The starting design is a nanobody modelled against a Sphingobacteriaceae protein annotated as transcription activator effector binding. It sits with CDR2 along a target helix, CDR3 against a largely nonpolar patch, CDR1 between them, and part of its framework against a target loop. The structures and binding effects described here all come from computation, and none is an experimental result.

Target sequence: MKNQIIHSFPVIGITVRTSNADGSAAKDIPELWDRFWSANIAAQIPGVISNDVYSIYTAYDGDYTQPYTTLIGYRVENLDHIPEGLSGLLIEGGSYQQRSVKGNLLKGVVFDAWVDIWNSDIPRAYTSDFEVYGEKAQNPEDAVVDIYLSVKL

Starting nanobody: QVQLQESGGGLVQPGGSLRLSCAASGSIDNIPRMGWYRQDPGKGRELVALIASSGRTYYAGSVKGRFTISRDNAKNTVYLEMSSLKPEDTAVYYCNAYELKSLFGFEEFWGQGTQVTVSS

In silico complex, binder last:
Amino acid sequence: MKNQIIHSFPVIGITVRTSNADGSAAKDIPELWDRFWSANIAAQIPGVISNDVYSIYTAYDGDYTQPYTTLIGYRVENLDHIPEGLSGLLIEGGSYQQRSVKGNLLKGVVFDAWVDIWNSDIPRAYTSDFEVYGEKAQNPEDAVVDIYLSVKL
Amino acid sequence: QVQLQESGGGLVQPGGSLRLSCAASGSIDNIPRMGWYRQDPGKGRELVALIASSGRTYYAGSVKGRFTISRDNAKNTVYLEMSSLKPEDTAVYYCNAYELKSLFGFEEFWGQGTQVTVSS
């Protein structure tokens, strides 16, 4: 794990408001992913600058036990033109702790990483946190997914 | 499709213990997430404990140190061992499983619930 400074960047995608504490995230997030692919959201996003898919957790009401918004989308040039039905988000610049998760995604290695994060005492800022599904994530049985956690300086 | 059946609930005095079981209709070896939630009448559902296929566990703060979640893959069963029970633990307890069908295909399963009542 290592800390790094990330400059702000814009993302456009689709969103859902959800929570871990009542179990709704276990339904809401998979349904958001299903909508993302089945509605071909990628084709609707203007100015995409990378093929990486971002899964973003943001707008926390407090910490991870409180409601938050999930956005699934792409990094874009700017937020000048947000299609109807989609949402734009400027990821706040700042200090992030990055970790790479390697393994079989269908066996829940990303979930394992989040359990470790929840059980940790990482000084999280709870601005936005995100998962990056890039070239190394294309084979789900042997994937690398990068997780970025906003942290306090 | 996985079907979940809870058992082991009942009436217990404060300070007592119960063991809840959640039997699955199929293999749980590769189900990445299973857990227990609880709900009081008129209140929202609340996470109690989670267990990953890796064996990692997470507990809500209100039960940490008193409850233990475990899984027995040979029996396709998840357990919740509850000790030092308090009246505040009174609720219907639901077993939950989250199965990945593909990289972006998911299914969620719930049991029917089992009542735990803690009263003197």

Residues are numbered sequentially along each chain, not by an antibody scheme, and every swap is in the binder. Binder R33, L50 and A52 gather around target F111, while binder R56 forms salt bridges with target D112 and D116. In CDR3, F104 lies against target W33 and W37. This design is the current lead until a trial improves on it.

Trial 1, R33Y/E108D, is predicted to be deleterious. In CDR1, the tyrosine keeps the arginine's contact with target F111 and adds target G108. In CDR3, the shorter aspartate leaves target A26 and only grazes target K27. Binder Y98 and F106 also lose target P30 and W33, respectively, so the cost may lie in a loosened CDR3 as well as in either side chain.

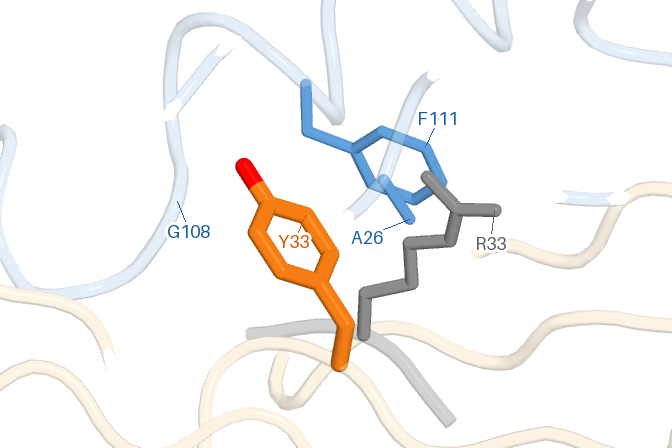
R33Y with target A26, G108 and F111, showing the old side chain in gray, the new one in orange and target residues in blue. Throughout, dashed lines are the polar contacts of just the one model drawn; the text goes by what most predictions agree on, which may be fewer bonds.

The calculation strongly disfavors trial 2, S54Y/T57S, both in CDR2. Position 57 keeps its backbone hydrogen bond to target N119, but the bulky tyrosine gives up the serine's hydrogen bond to target D112 and merely brushes target K107. Binder F106 also shifts from target W33 toward K27 and E31. The lost hydrogen bond is a plausible cause, though the pair does not isolate it.

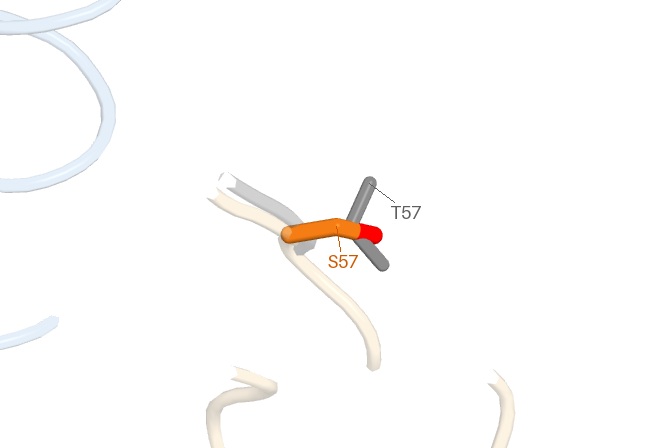
T57S, with no target residue near enough to be drawn.

R33Y/R56K comes out behind in the prediction for trial 3. The tyrosine still meets target F111. In CDR2, lysine keeps the salt bridge to target D116 but loses the one to D112, along with the contact with target V115. Binder Y58 also loses its hydrogen bond to target Y64. Arginine's broad guanidinium group may span the aspartates in a way that lysine's compact amine cannot.

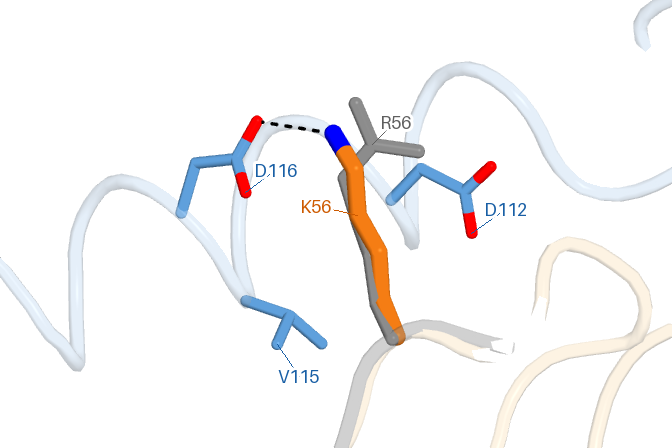
R56K with target D112, V115 and D116.

In trial 4, the CDR1 pair P32W/R33M is expected to reduce affinity sharply. The proline lay against target G108 and the arginine against target F111, but the variant cannot be placed reliably, so its contacts are unknown. A large ring replacing a rigid proline could crowd the target or reshape the loop.

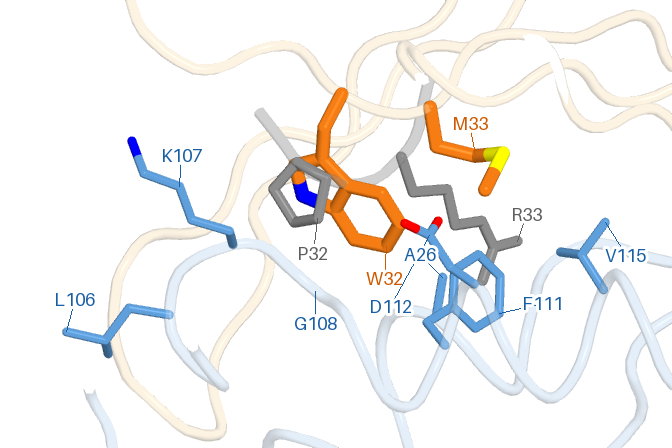
P32W/R33M with target A26, L106, K107, G108, F111, D112 and V115.

Trial 5 brings L50F/T57D to CDR2 and is predicted to be damaging. Phenylalanine extends the leucine's contact with target F111 to V115 and W118, and position 57 keeps its backbone bond to target N119. Broader contact is not necessarily a better fit: binder F106 loses target W33, and the new aspartate adds negative charge beside an already acidic helix.

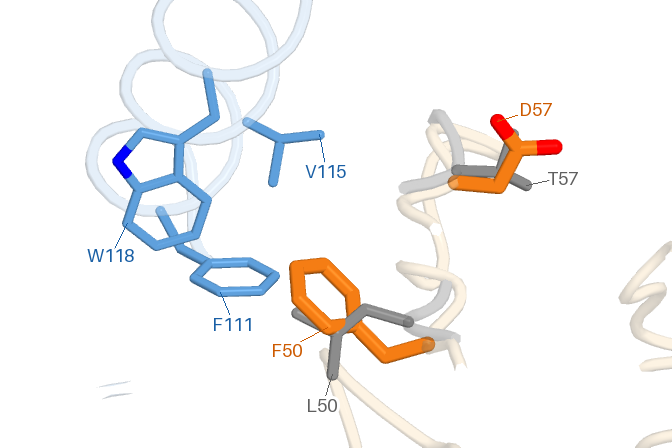
L50F/T57D with target F111, V115 and W118.

For trial 6, the calculation favors L100A/G105T in CDR3, and this becomes the current lead. Alanine touches target L106 just as leucine did, and neither glycine nor threonine at binder position 105 makes a lasting contact. Binder F106 loses target W33 here too, so that loss alone need not set a design back. The contacts do not explain the gain, although replacing a flexible glycine could steady the loop.

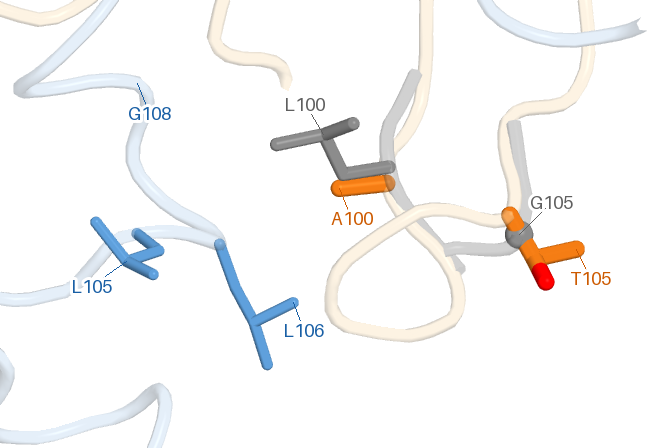
L100A/G105T with target L105, L106 and G108.

A52K/F104E, in trial 7, falls far behind the current lead in the prediction. The CDR2 alanine sat against target F111, and the CDR3 phenylalanine against target W33, W37 and, in this lead, Y133. No dependable binding arrangement emerges for the variant. Each swap brings a charge to an aromatic surface, where giving up its surrounding water is probably costly.

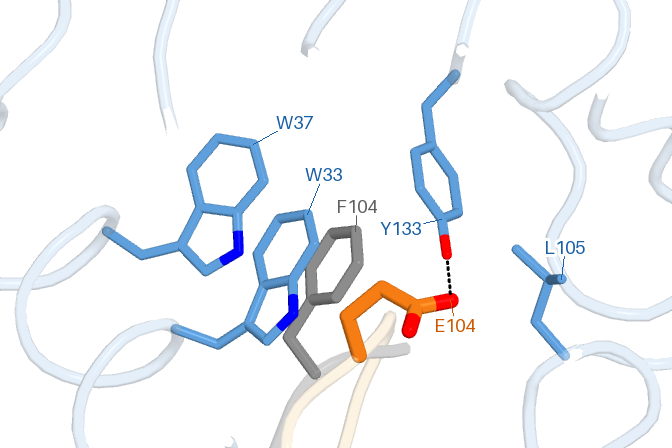
F104E with target W33, W37, L105 and Y133.

Trial 8 makes the CDR2 swaps S53K/S54L, which are predicted to be highly deleterious. Binder S53 was hydrogen-bonded to the backbone of target K107, and S54 to target D112. The variant's position on the target is uncertain, but leucine has no hydroxyl and lysine holds its polar group much farther out. Together with trial 2, this suggests that the turn suits small polar residues.

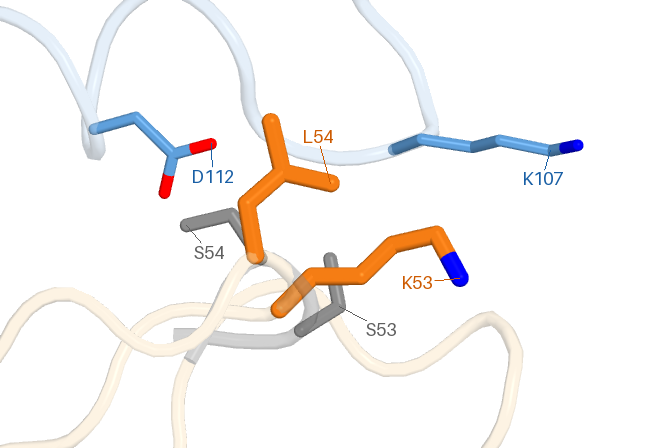
S53K/S54L with target K107 and D112.

A large drop in affinity is expected from R56D/Y98N in trial 9. The CDR2 aspartate forfeits the salt bridges to target D112 and D116 and makes only faint contact with target D112 and V115. In CDR3, Y98 rested against target A26 and, in this lead, hydrogen-bonded to its backbone, whereas asparagine hardly reaches it. Facing acid with acid is the likelier problem, though both sites weaken.

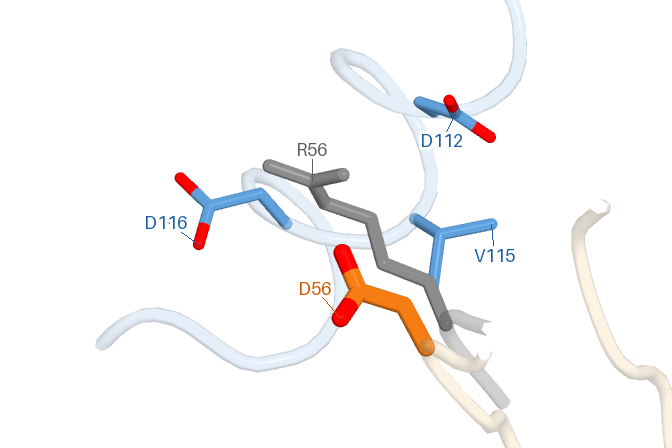
R56D with target D112, V115 and D116.

Trial 10, the single CDR2 swap Y58L, is disfavored by the calculation. Leucine keeps the contact with target W118 but loses both the packing and the hydrogen bond with target Y64. A nonpolar side chain apparently does only part of the job of tyrosine's ring and hydroxyl.

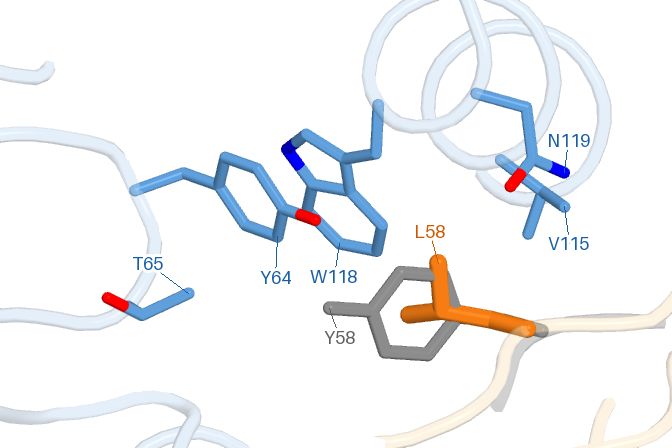
Y58L with target Y64, T65, V115, W118 and N119.

With R56E/F106L, trial 11 is predicted to be severely damaging. In CDR3, leucine preserves the phenylalanine's contact with target P30. The CDR2 glutamate still touches target V115, but the salt bridges are gone and its negative charge lies close to target D116. Repulsion is a reasonable inference, consistent with the aspartate in trial 9.

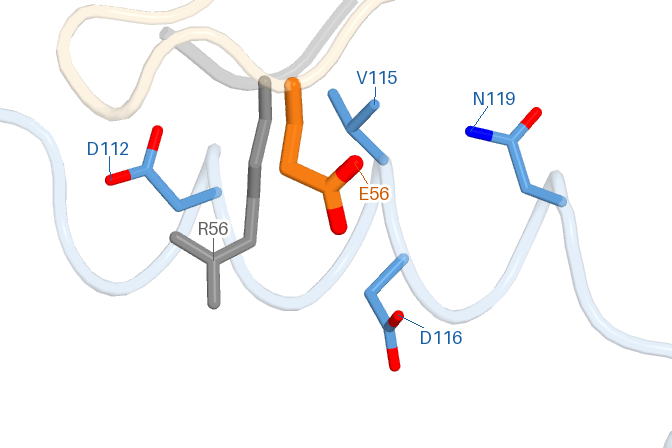
R56E with target D112, V115, D116 and N119.

A52E alone comes out far behind in the prediction for trial 12. The CDR2 alanine fitted against target F111, whereas the glutamate variant finds no convincing placement. Since lysine here was also part of a large setback, the likely trouble is a long, charged side chain of either sign in a tight, nonpolar spot.

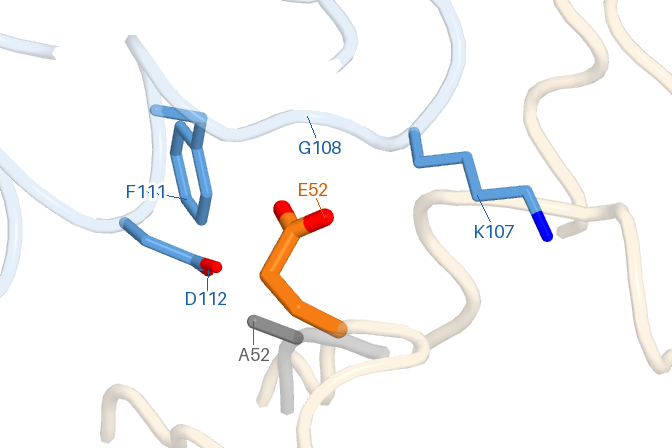
A52E with target K107, G108, F111 and D112.

Trial 13 tests R33Y by itself, and it is expected to reduce affinity greatly. The CDR1 tyrosine still contacts target F111, yet binder R56 loses its salt bridge to target D112. That bridge was also absent in trial 3 but survived in trial 1, so it cannot explain every setback involving this swap. An aromatic neighbor for target F111 seems a poor trade for the flexible, positive arginine.

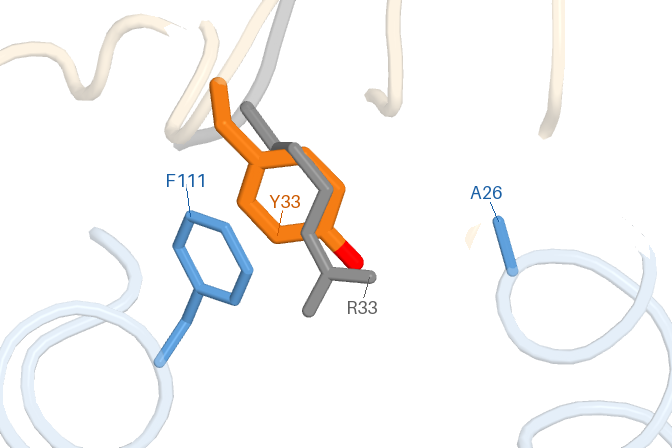
R33Y with target A26 and F111.

L103P, in trial 14, is predicted to be beneficial and joins L100A/G105T in the current lead. The CDR3 proline keeps the leucine's contacts with target L105 and P140, and binder T105 now reaches target D34. Proline restricts the backbone, so it may hold the loop in a shape that suits the target while still offering a nonpolar surface.

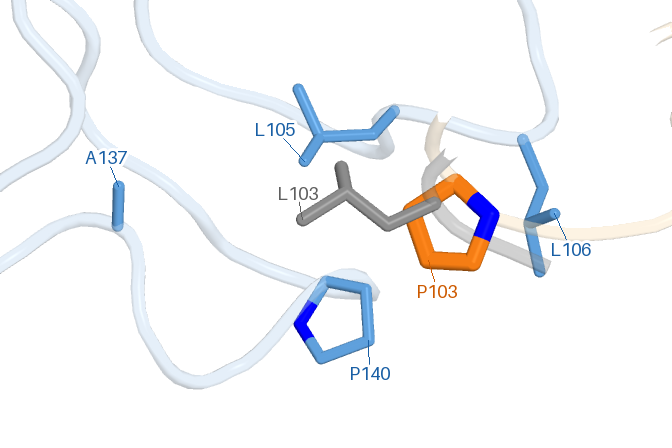
L103P with target L105, L106, A137 and P140.

In trial 15, the CDR3 pair Y98N/F106A is expected to enhance affinity and is carried forward. Asparagine gives up the ring's packing against target A26 but keeps the hydrogen bond to its backbone. Alanine settles against target P30, which the phenylalanine was by now only skimming, and binder R33 gains contact with target A26. Less bulk may let the loops sit closer, though neither swap can be credited alone. The presence of Y98N here also points to R56D as the main liability in trial 9.

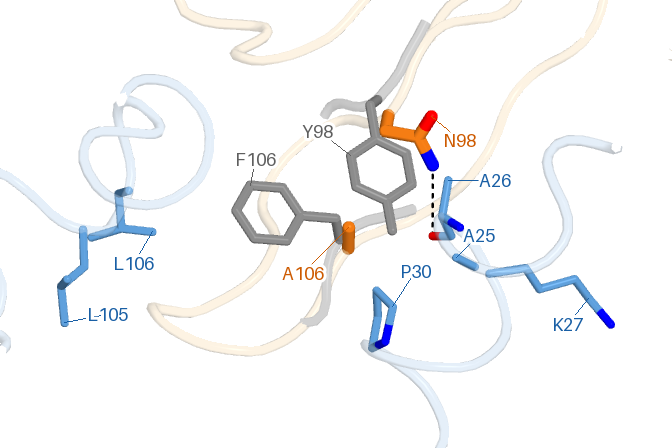
Y98N/F106A with target A25, A26, K27, P30, L105 and L106.

The best design overall carries Y98N/L100A/L103P/G105T/F106A, all in CDR3. It is predicted to bind far better than the start, with a confidently modelled interface.

Final nanobody: QVQLQESGGGLVQPGGSLRLSCAASGSIDNIPRMGWYRQDPGKGRELVALIASSGRTYYAGSVKGRFTISRDNAKNTVYLEMSSLKPEDTAVYYCNANEAKSPFTAEEFWGQGTQVTVSS

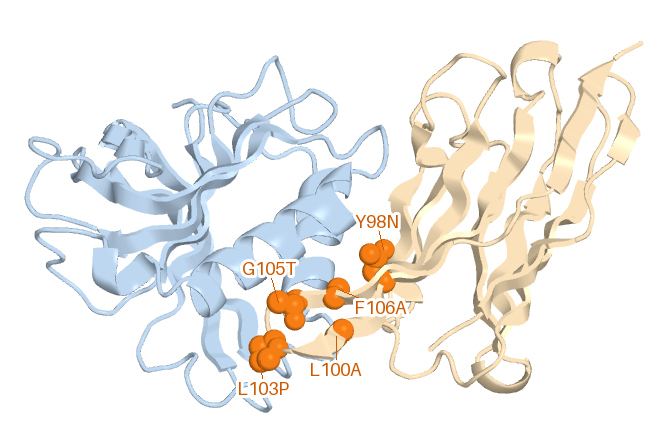
The final complex, with the target in pale blue, the binder in pale orange and side chains that differ from the start as orange spheres.

Against this target, the predictions favor keeping CDR1 and CDR2 intact: R56 to pair with target D112 and D116, small hydroxyl residues at 53 and 54 for the backbone of target K107 and for D112, and Y58 for target Y64 and W118. Target F111 appears best served by binder R33, L50 and a small, nonpolar A52. Binder Y37 and L47 in the framework stay against the target loop from A21 to G23, but were never varied.

In CDR3, the predictions favor retaining aromatic F104 against target W33, W37 and Y133, within a less bulky and probably stiffer loop. That means a hydrogen-bonding asparagine at 98, alanines at 100 and 106, proline at 103 and threonine at 105. They disfavor designs with an acid at binder position 56, a charge at 52 or 104, or extra bulk at 32, 53 or 54, and those with tyrosine in place of R33.